# Mutating a Nanobody Against Collagen VII

The target is a fibronectin type-III domain of the human collagen alpha-1(VII) chain.

Target sequence: ALGTLHVVQRGEHSLRLRWEPVPRAQGFLLHWQPEGGQEQSRVLGPELSSYHLDGLEPATQYRVRLSVLGPAGEGPSAEVTARTESPRV

Starting nanobody, numbered sequentially along the chain: EVQLVESGGGLVQPGRSLTLSCAASGFTISNYVTGWYRQAPGKQRELVAAIHDGHPYYADSVKGRFTISRDNAKNSIYLQMNSLRPEDTALYYCARLASRLHYDPFVWGQGTQVTVSS

The predicted pose of the binder on its target:
Amino acid sequence: ALGTLHVVQRGEHSLRLRWEPVPRAQGFLLHWQPEGGQEQSRVLGPELSSYHLDGLEPATQYRVRLSVLGPAGEGPSAEVTARTESPRV
Amino acid sequence: EVQLVESGGGLVQPGRSLTLSCAASGFTISNYVTGWYRQAPGKQRELVAAIHDGHPYYADSVKGRFTISRDNAKNSIYLQMNSLRPEDTALYYCARLASRLHYDPFVWGQGTQVTVSS
Repeated sequence: ALGTLHVVQRGEHSLRLRWEPVPRAQGFLLHWQPEGGQEQSRVLGPELSSYHLDGLEPATQYRVRLSVLGPAGEGPSAEVTARTESPRV
Repeated sequence: EVQLVESGGGLVQPGRSLTLSCAASGFTISNYVTGWYRQAPGKQRELVAAIHDGHPYYADSVKGRFTISRDNAKNSIYLQMNSLRPEDTALYYCARLASRLHYDPFVWGQGTQVTVSS
């Protein structure tokens, strides 16, 4: 089962994500969507329990969702909302 | 009416290559995460490779040997399998892993058999 998805660090263009390791996961499906924008996604390796999500817009709220991939397809998921840092003046 | 149809399987010797094809209908593949699973006799189905927005993922067991690609004009994805080993023997399924909106269901094809044997 997938526990809580955490944002442990925020940058101007990035969010650092963390979750409890998931034994027997075959991978993870990561979705992220900026407020008012299009959702993007990526498949992550099963060994990961953290991820540096970059290429993000500054000062922007993102909805981030992580799902476990297993032998029957997409399984449990967790979601978090976080805002990237504002640009330096 | 969503369908995925795999082809290209067969019997090959170890060390040889095969290309699997998957033609999709009823949806546009560029809007989804798509990929390949495989199931060997007596084992669980396992994720082999996936692709979305030019970002491929490979299971460790096939990394460096298999290449996933897609052709948006033909609404198809492919799996180039090089340096095949007997342990690659399995029924290979094309899959729509997830929608962009997460509301569309997971879809599987019927599978195409790959057998690697002397």

All structures here, and all verdicts on whether a mutation strengthens, weakens or maintains binding, are computed rather than measured.

## Step 1: H52R

Problem: What does H52R, in the binder's CDR2, do to the starting design?

Solution: Predicted affinity increases greatly, and this variant becomes the baseline, the design that later mutations build on. Like histidine, arginine lies against target S41 and hydrogen-bonds to it, but it adds a salt bridge to target E39. Binder V33 also gains contact with S41. A longer hydrogen-bond donor appears to suit this polar patch.

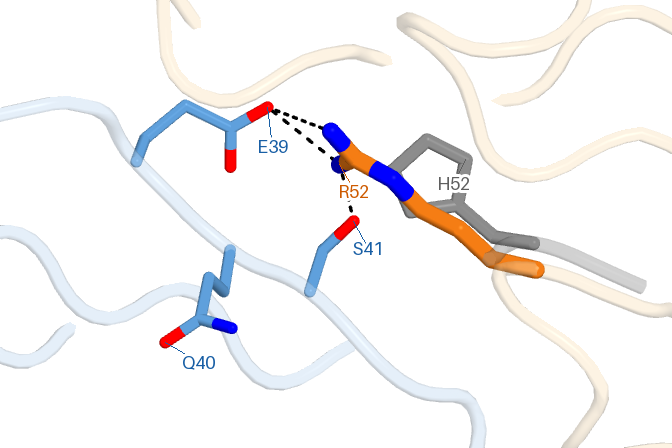
H52R beside target E39, Q40 and S41, with the old side chain gray, the new one orange and target residues blue. Each close-up shows one of several predicted models, with close polar atoms joined by dashes; a bond that most other predictions lack is treated as absent in the text.

## Step 2: R52L/Y57H

Problem: How does the CDR2 pair R52L/Y57H compare with the baseline?

Solution: It is predicted to be strongly deleterious and is discarded. Leucine touches target S41 but cannot make arginine's polar bonds. Tyrosine spans target V43, L44, G45 and P46, whereas the smaller histidine reaches only V43. Either loss could contribute.

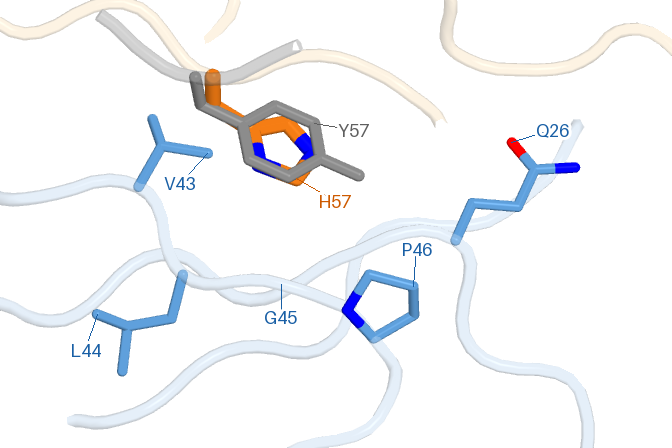
Y57H with target Q26 and V43 through P46.

## Step 3: R52M/R100N

Problem: What follows from R52M/R100N, in CDR2 and CDR3?

Solution: Predicted affinity decreases, so the baseline stands. Methionine gives up the bonds to target E39 and S41 and merely grazes S41. Binder position 100 has only marginal contacts before and after. A new contact between binder Y103 and target R65 apparently does not compensate.

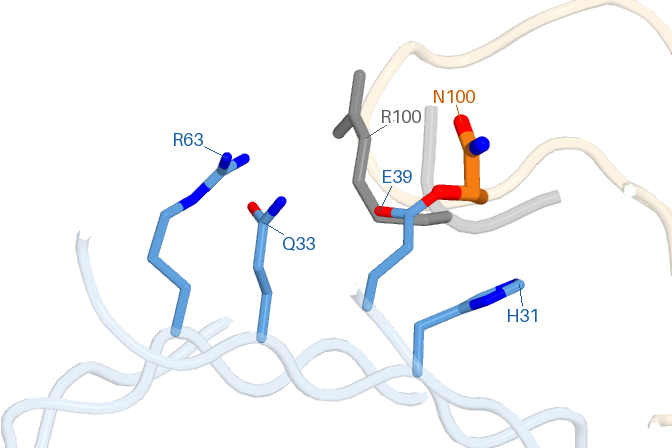
R100N with target H31, Q33, E39 and R63.

## Step 4: L97F/L101F

Problem: What happens when L97F/L101F puts aromatic rings into CDR3?

Solution: The pair is predicted to be beneficial and joins the baseline. F97 keeps leucine's contact with target L69 and extends to L29 and V43, a hydrophobic strand surface suited to a nonpolar ring. Where L101 has no stable partner, F101 rests against target H31, Q33, R63 and R65, with a backbone hydrogen bond to E39. Binder R52 loses its salt bridge, but the added coverage seems to outweigh that. The gain cannot be assigned to either mutation alone.

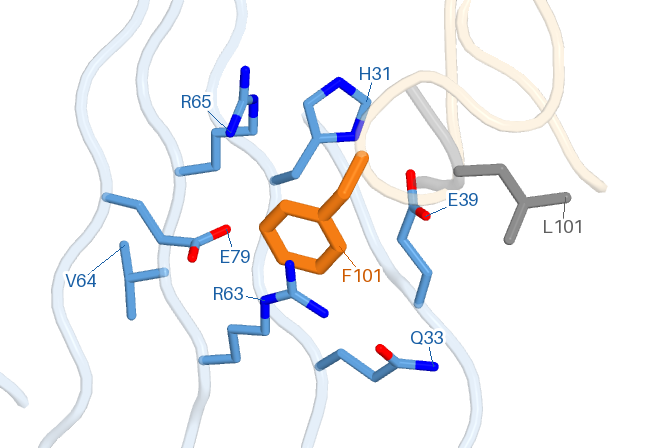
L101F among target H31, Q33, E39, R63 and R65.

## Step 5: R52L

Problem: What is the effect of R52L alone on this baseline?

Solution: It is predicted to diminish binding sharply, and R52 stays. Arginine contacts target Q40 and hydrogen-bonds to S41, while leucine only leans on S41. Arginine's value therefore seems to go beyond the salt bridge, which is already absent.

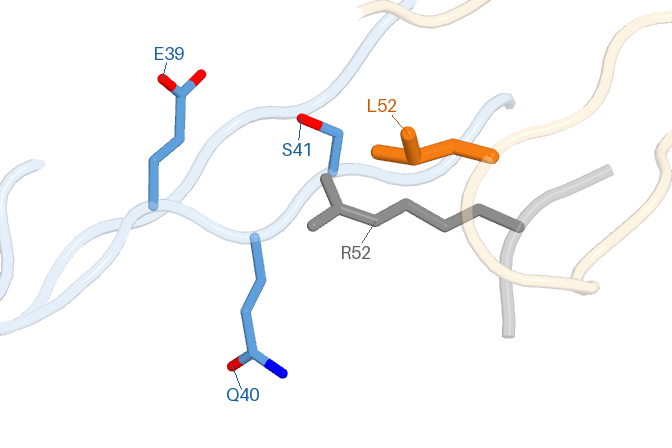
R52L with target E39, Q40 and S41.

## Step 6: F106Q

Problem: How does the design respond to F106Q in CDR3?

Solution: The mutation is predicted to be highly damaging and is dropped. Phenylalanine covers target loop residues G73 and E74, but glutamine finds no lasting contact. The binder shifts, and its L47, Y57 and F97 lose target Q26, P46 and V43, respectively. A flat ring over the exposed glycine backbone may anchor the whole orientation.

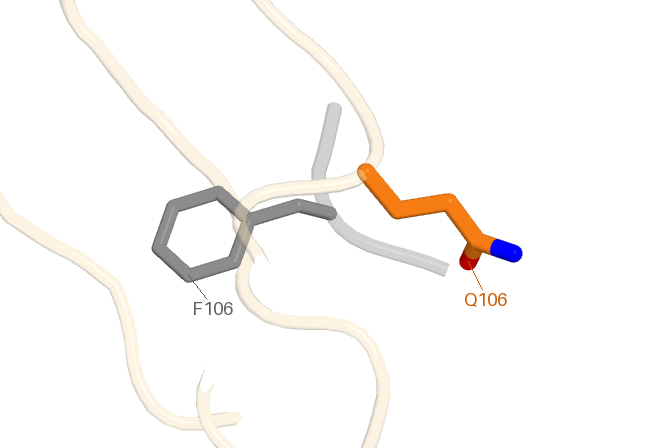
F106Q, with the old binder laid onto the new pose.

## Step 7: R52I/F101V

Problem: What comes of the branched side chains in R52I/F101V?

Solution: Predicted affinity decreases steeply, and neither is kept. In the baseline, R52 engages target Q40 and S41, and F101 covers the target patch around H31. The variant cannot be placed reliably, so there are no new contacts to explain the result.

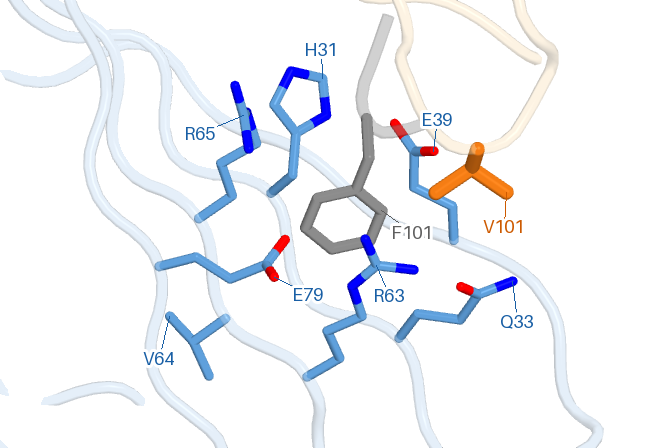
F101V laid onto the baseline pose, near target H31, Q33, E39, R63 and R65.

## Step 8: R52W/Y57K

Problem: How does R52W/Y57K, which exchanges aromatic and basic character in CDR2, fare?

Solution: It is predicted to be very deleterious, leaving the baseline unchanged. Tryptophan meets target S41 without arginine's hydrogen bond or Q40 contact. Lysine retains only V43 from tyrosine's stretch of the target, and binder H55 loses its hold on target R42. Where the ring and the charge sit appears to matter.

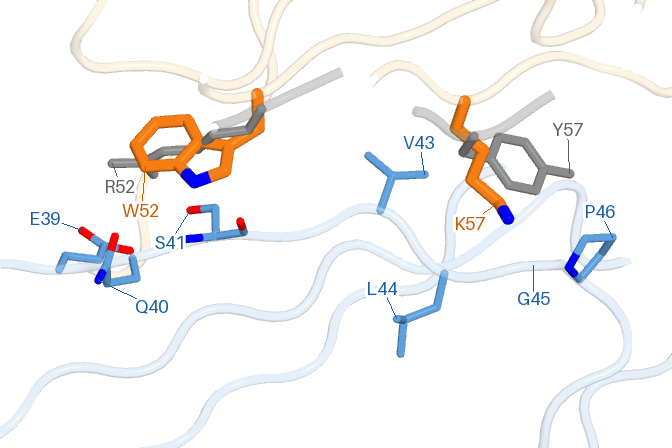
R52W/Y57K with target E39 through S41 and V43 through P46.

## Step 9: F101Y/F106H

Problem: What do the more polar CDR3 rings of F101Y/F106H do?

Solution: They are predicted to diminish binding greatly and are set aside. The phenylalanines occupy the target patches around H31 and G73, but neither replacement holds a steady contact. The binder moves, and its R100 loses a backbone hydrogen bond to target E39. Aromaticity alone seems insufficient at one or both positions.

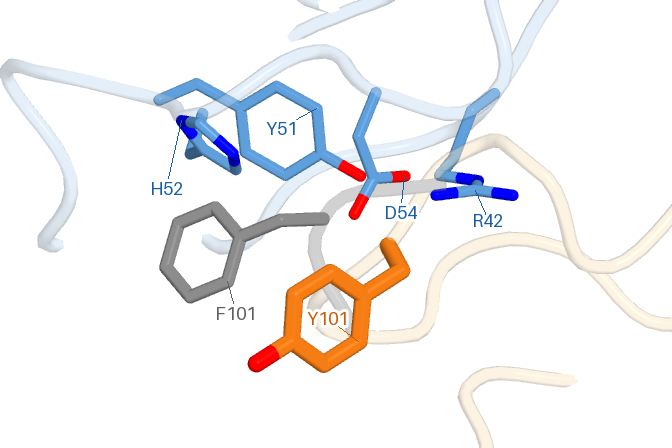
F101Y with target R42, Y51, H52 and D54, the old binder laid onto the new pose.

## Step 10: F97Y

Problem: What does the added hydroxyl of F97Y change?

Solution: Predicted affinity decreases, so F97 remains. Tyrosine preserves the contacts with target L29 and L69 but loses V43. A polar group is probably a poor match for this hydrophobic cluster.

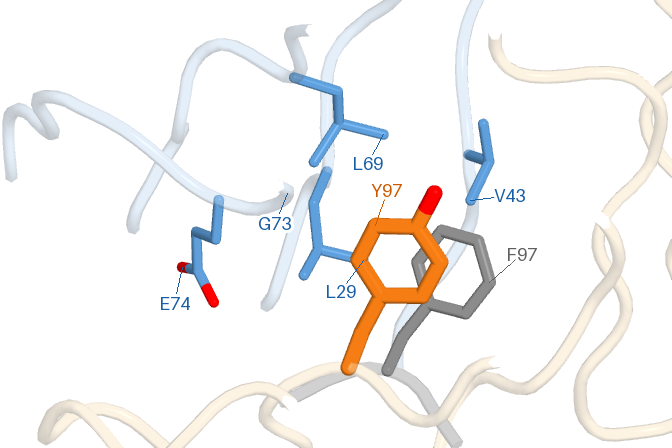
F97Y with target L29, V43, L69, G73 and E74.

## Step 11: Y57R/R100E

Problem: How do the charge changes of Y57R/R100E affect the design?

Solution: They are predicted to be severely damaging and are not retained. The baseline has Y57 along target V43 through P46 and a backbone hydrogen bond from R100 to target E39. No dependable arrangement emerges for the variant, leaving the cause unresolved.

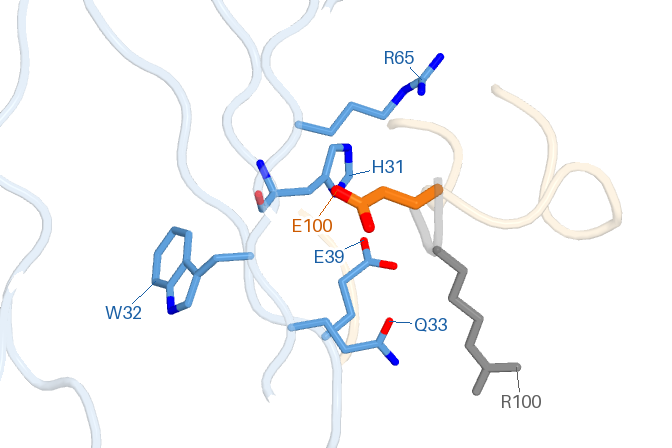
R100E laid onto the baseline pose, near target H31, W32, Q33, E39 and R65.

## Step 12: Y57Q/F101M

Problem: What if Y57Q/F101M replaces two rings with flexible chains?

Solution: Predicted affinity decreases markedly, and the baseline holds. The rings cover the target surfaces around V43 and H31. Flexible chains may cover them less well, but the variant's placement is too uncertain to tell.

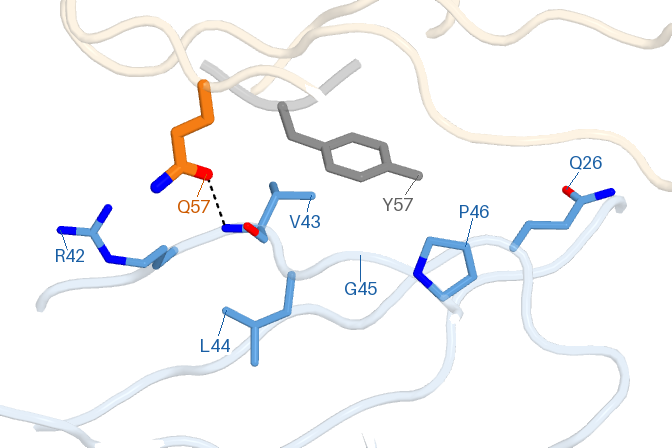
Y57Q with target Q26 and R42 through P46.

## Step 13: R52H/H102R

Problem: What results from R52H/H102R, which restores the CDR2 histidine and adds a CDR3 arginine?

Solution: The pair is predicted to be strongly deleterious and is rejected. Beforehand, R52 engages target Q40 and S41, while H102 has no consistent partner. Afterward, no binding geometry can be trusted. Step 1 makes the reversion a plausible cause, but H102R is not tested alone.

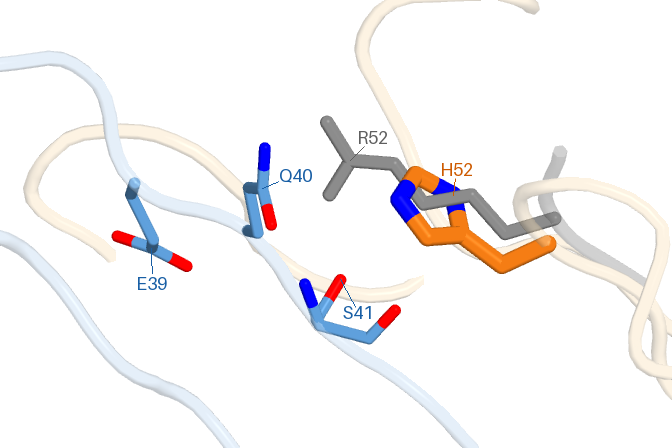
R52H laid onto the baseline pose, near target E39, Q40 and S41.

## Step 14: V33Y/F101R

Problem: How does V33Y/F101R, in CDR1 and CDR3, perform?

Solution: It is predicted to diminish binding substantially and is not carried forward. Y33 keeps valine's contacts with target S41 and R42 and hydrogen-bonds to the V43 backbone, but leaves L29. R101 keeps the backbone bond to target E39 and adds a hydrogen bond to Q38, yet abandons H31, Q33, R63 and R65. Binder A50 and Y57 also lose target V43 and P46, respectively. The new hydrogen bonds apparently cannot repay the lost packing.

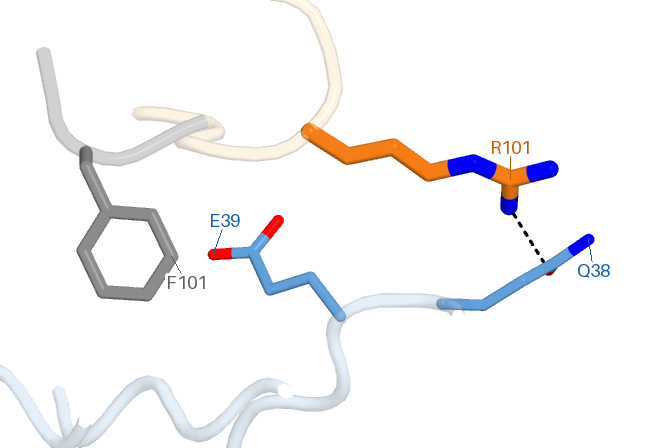
F101R with target Q38 and E39, the old binder laid onto the new pose.

## Step 15: Y57N

Problem: What does Y57N do by itself?

Solution: Predicted affinity decreases sharply, and tyrosine is kept. Asparagine touches target V43 but not L44, G45 or P46. Binder V33 and L47 lose contacts with target S41 and Q26, and binder H55 loses its hydrogen bond to target R42. This isolated mutation suggests that the broad ring also helps seat other parts of the interface.

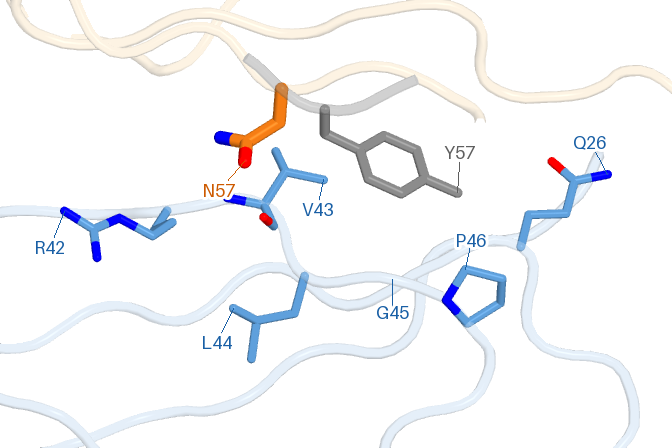
Y57N with target Q26 and R42 through P46.

## Step 16: F101H/F106R

Problem: Where does the CDR3 pair F101H/F106R leave the design?

Solution: It is predicted to be highly damaging, so the baseline persists. The phenylalanines facing target H31 and G73 are both replaced, and no credible pose is found. The result agrees with the sensitivity of position 106 in step 6, although the two effects cannot be separated.

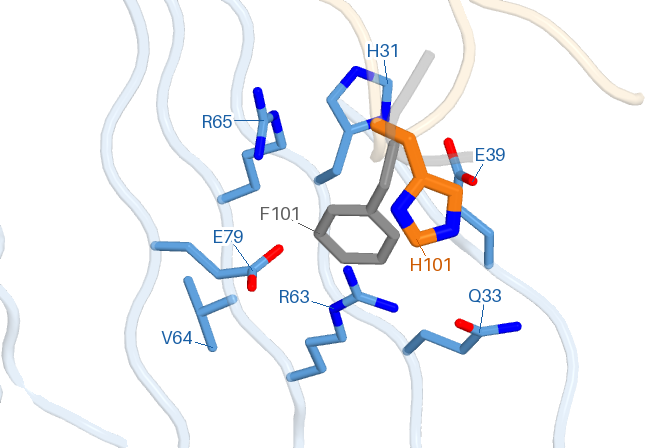
F101H laid onto the baseline pose, near target H31, Q33, E39, R63 and R65.

## Step 17: R100Y/F101H

Problem: What happens with R100Y/F101H, at adjacent CDR3 positions?

Solution: The pair is predicted to boost binding and becomes the baseline. R100 offers only a backbone hydrogen bond to target E39. Y100 keeps it, adds another to target H31, nestles against H31, E39, R63, R65 and E79, and hydrogen-bonds to E79. H101 gives up phenylalanine's broad contacts and hydrogen-bonds to target Q33. Tyrosine seems to take over the aromatic role from its neighbor, which may explain why F101 is replaceable here. The credit belongs to the pair.

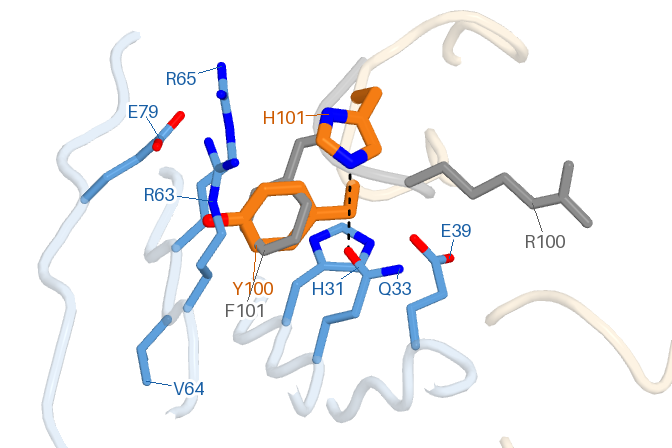
R100Y/F101H among target H31, Q33, E39, R63, R65 and E79.

## Step 18: A98N

Problem: What does A98N, in CDR3, do to this baseline?

Solution: It is predicted to be roughly neutral, and A98 stays. Asparagine preserves the backbone hydrogen bond to target H31 and gains contact and a hydrogen bond with E74. The cost of stripping water from these polar groups may cancel the gain.

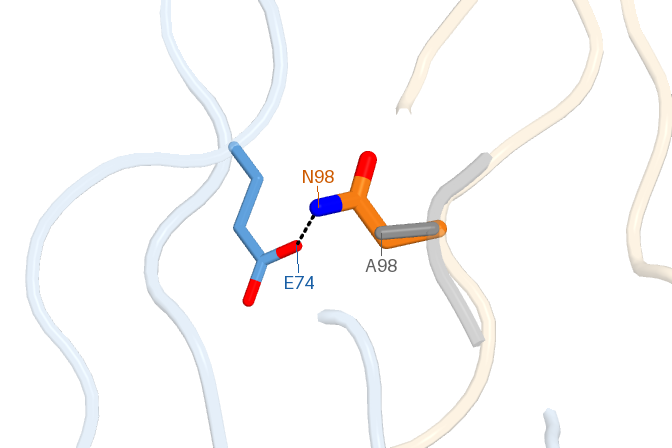
A98N with target E74.

## Step 19: R52T

Problem: How does the short, polar side chain of R52T compare?

Solution: It is predicted to be strongly deleterious and is not adopted. Arginine here hydrogen-bonds to target S41 and the E39 backbone and contacts Q40, whereas threonine only brushes S41 and R42. Binder Y100 loses its packing against target E39 and R63, though binder H101 picks up E39. Polarity without reach seems inadequate.

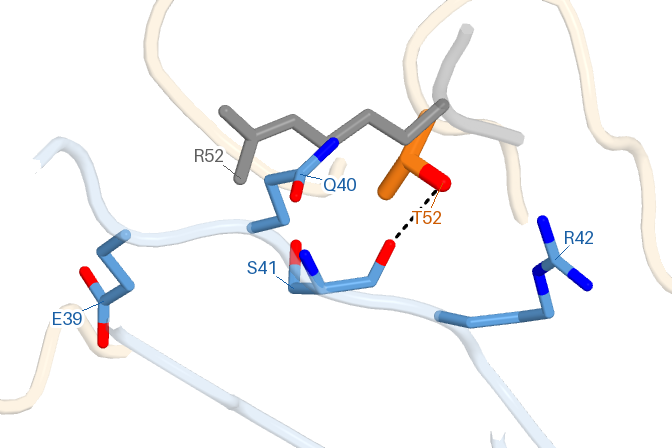
R52T with target E39, Q40, S41 and R42.

## H52R/L97F/R100Y/L101H

The best design overall carries these mutations from steps 1, 4 and 17, with position 101 passing through phenylalanine. Its predicted affinity is far above that of the starting design, and its interface is modelled with confidence.

Final sequence: EVQLVESGGGLVQPGRSLTLSCAASGFTISNYVTGWYRQAPGKQRELVAAIRDGHPYYADSVKGRFTISRDNAKNSIYLQMNSLRPEDTALYYCARFASYHHYDPFVWGQGTQVTVSS

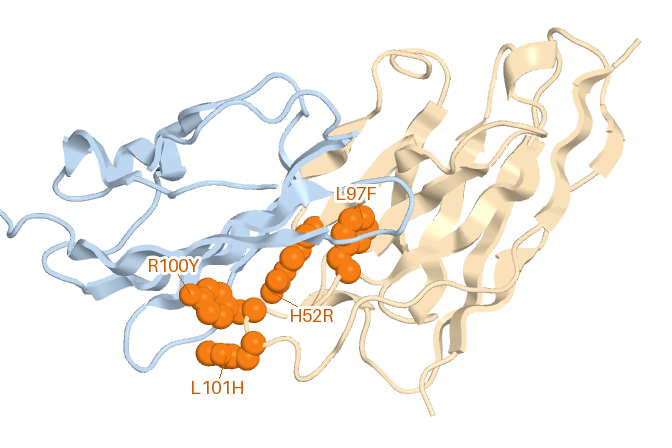
The whole final complex, with the target pale blue, the binder pale orange and side chains that differ from the start as orange spheres.

## What this target wants from a binder

In CDR2, the predictions favor arginine at 52, long enough to hydrogen-bond along target E39 through S41, and tyrosine at 57, broad enough to span target V43 through P46.

In CDR3, they favor phenylalanine at 97 for the hydrophobic cluster of target L29, V43 and L69, and phenylalanine at 106 over target G73. They also favor a large ring against target H31, R63 and R65, supplied by F101 or, better, by Y100 paired with H101. Binder V33 and A50, along with framework Q44, R45, L47 and W108, provide supporting contacts, though none is varied alone.

The predictions argue against replacing R52, shrinking Y57, putting polar side chains at 97 or 106, and removing the ring at 101 without a neighbor to take its place. An extra hydrogen bond does not ensure a predicted gain, particularly when it comes at the expense of packing.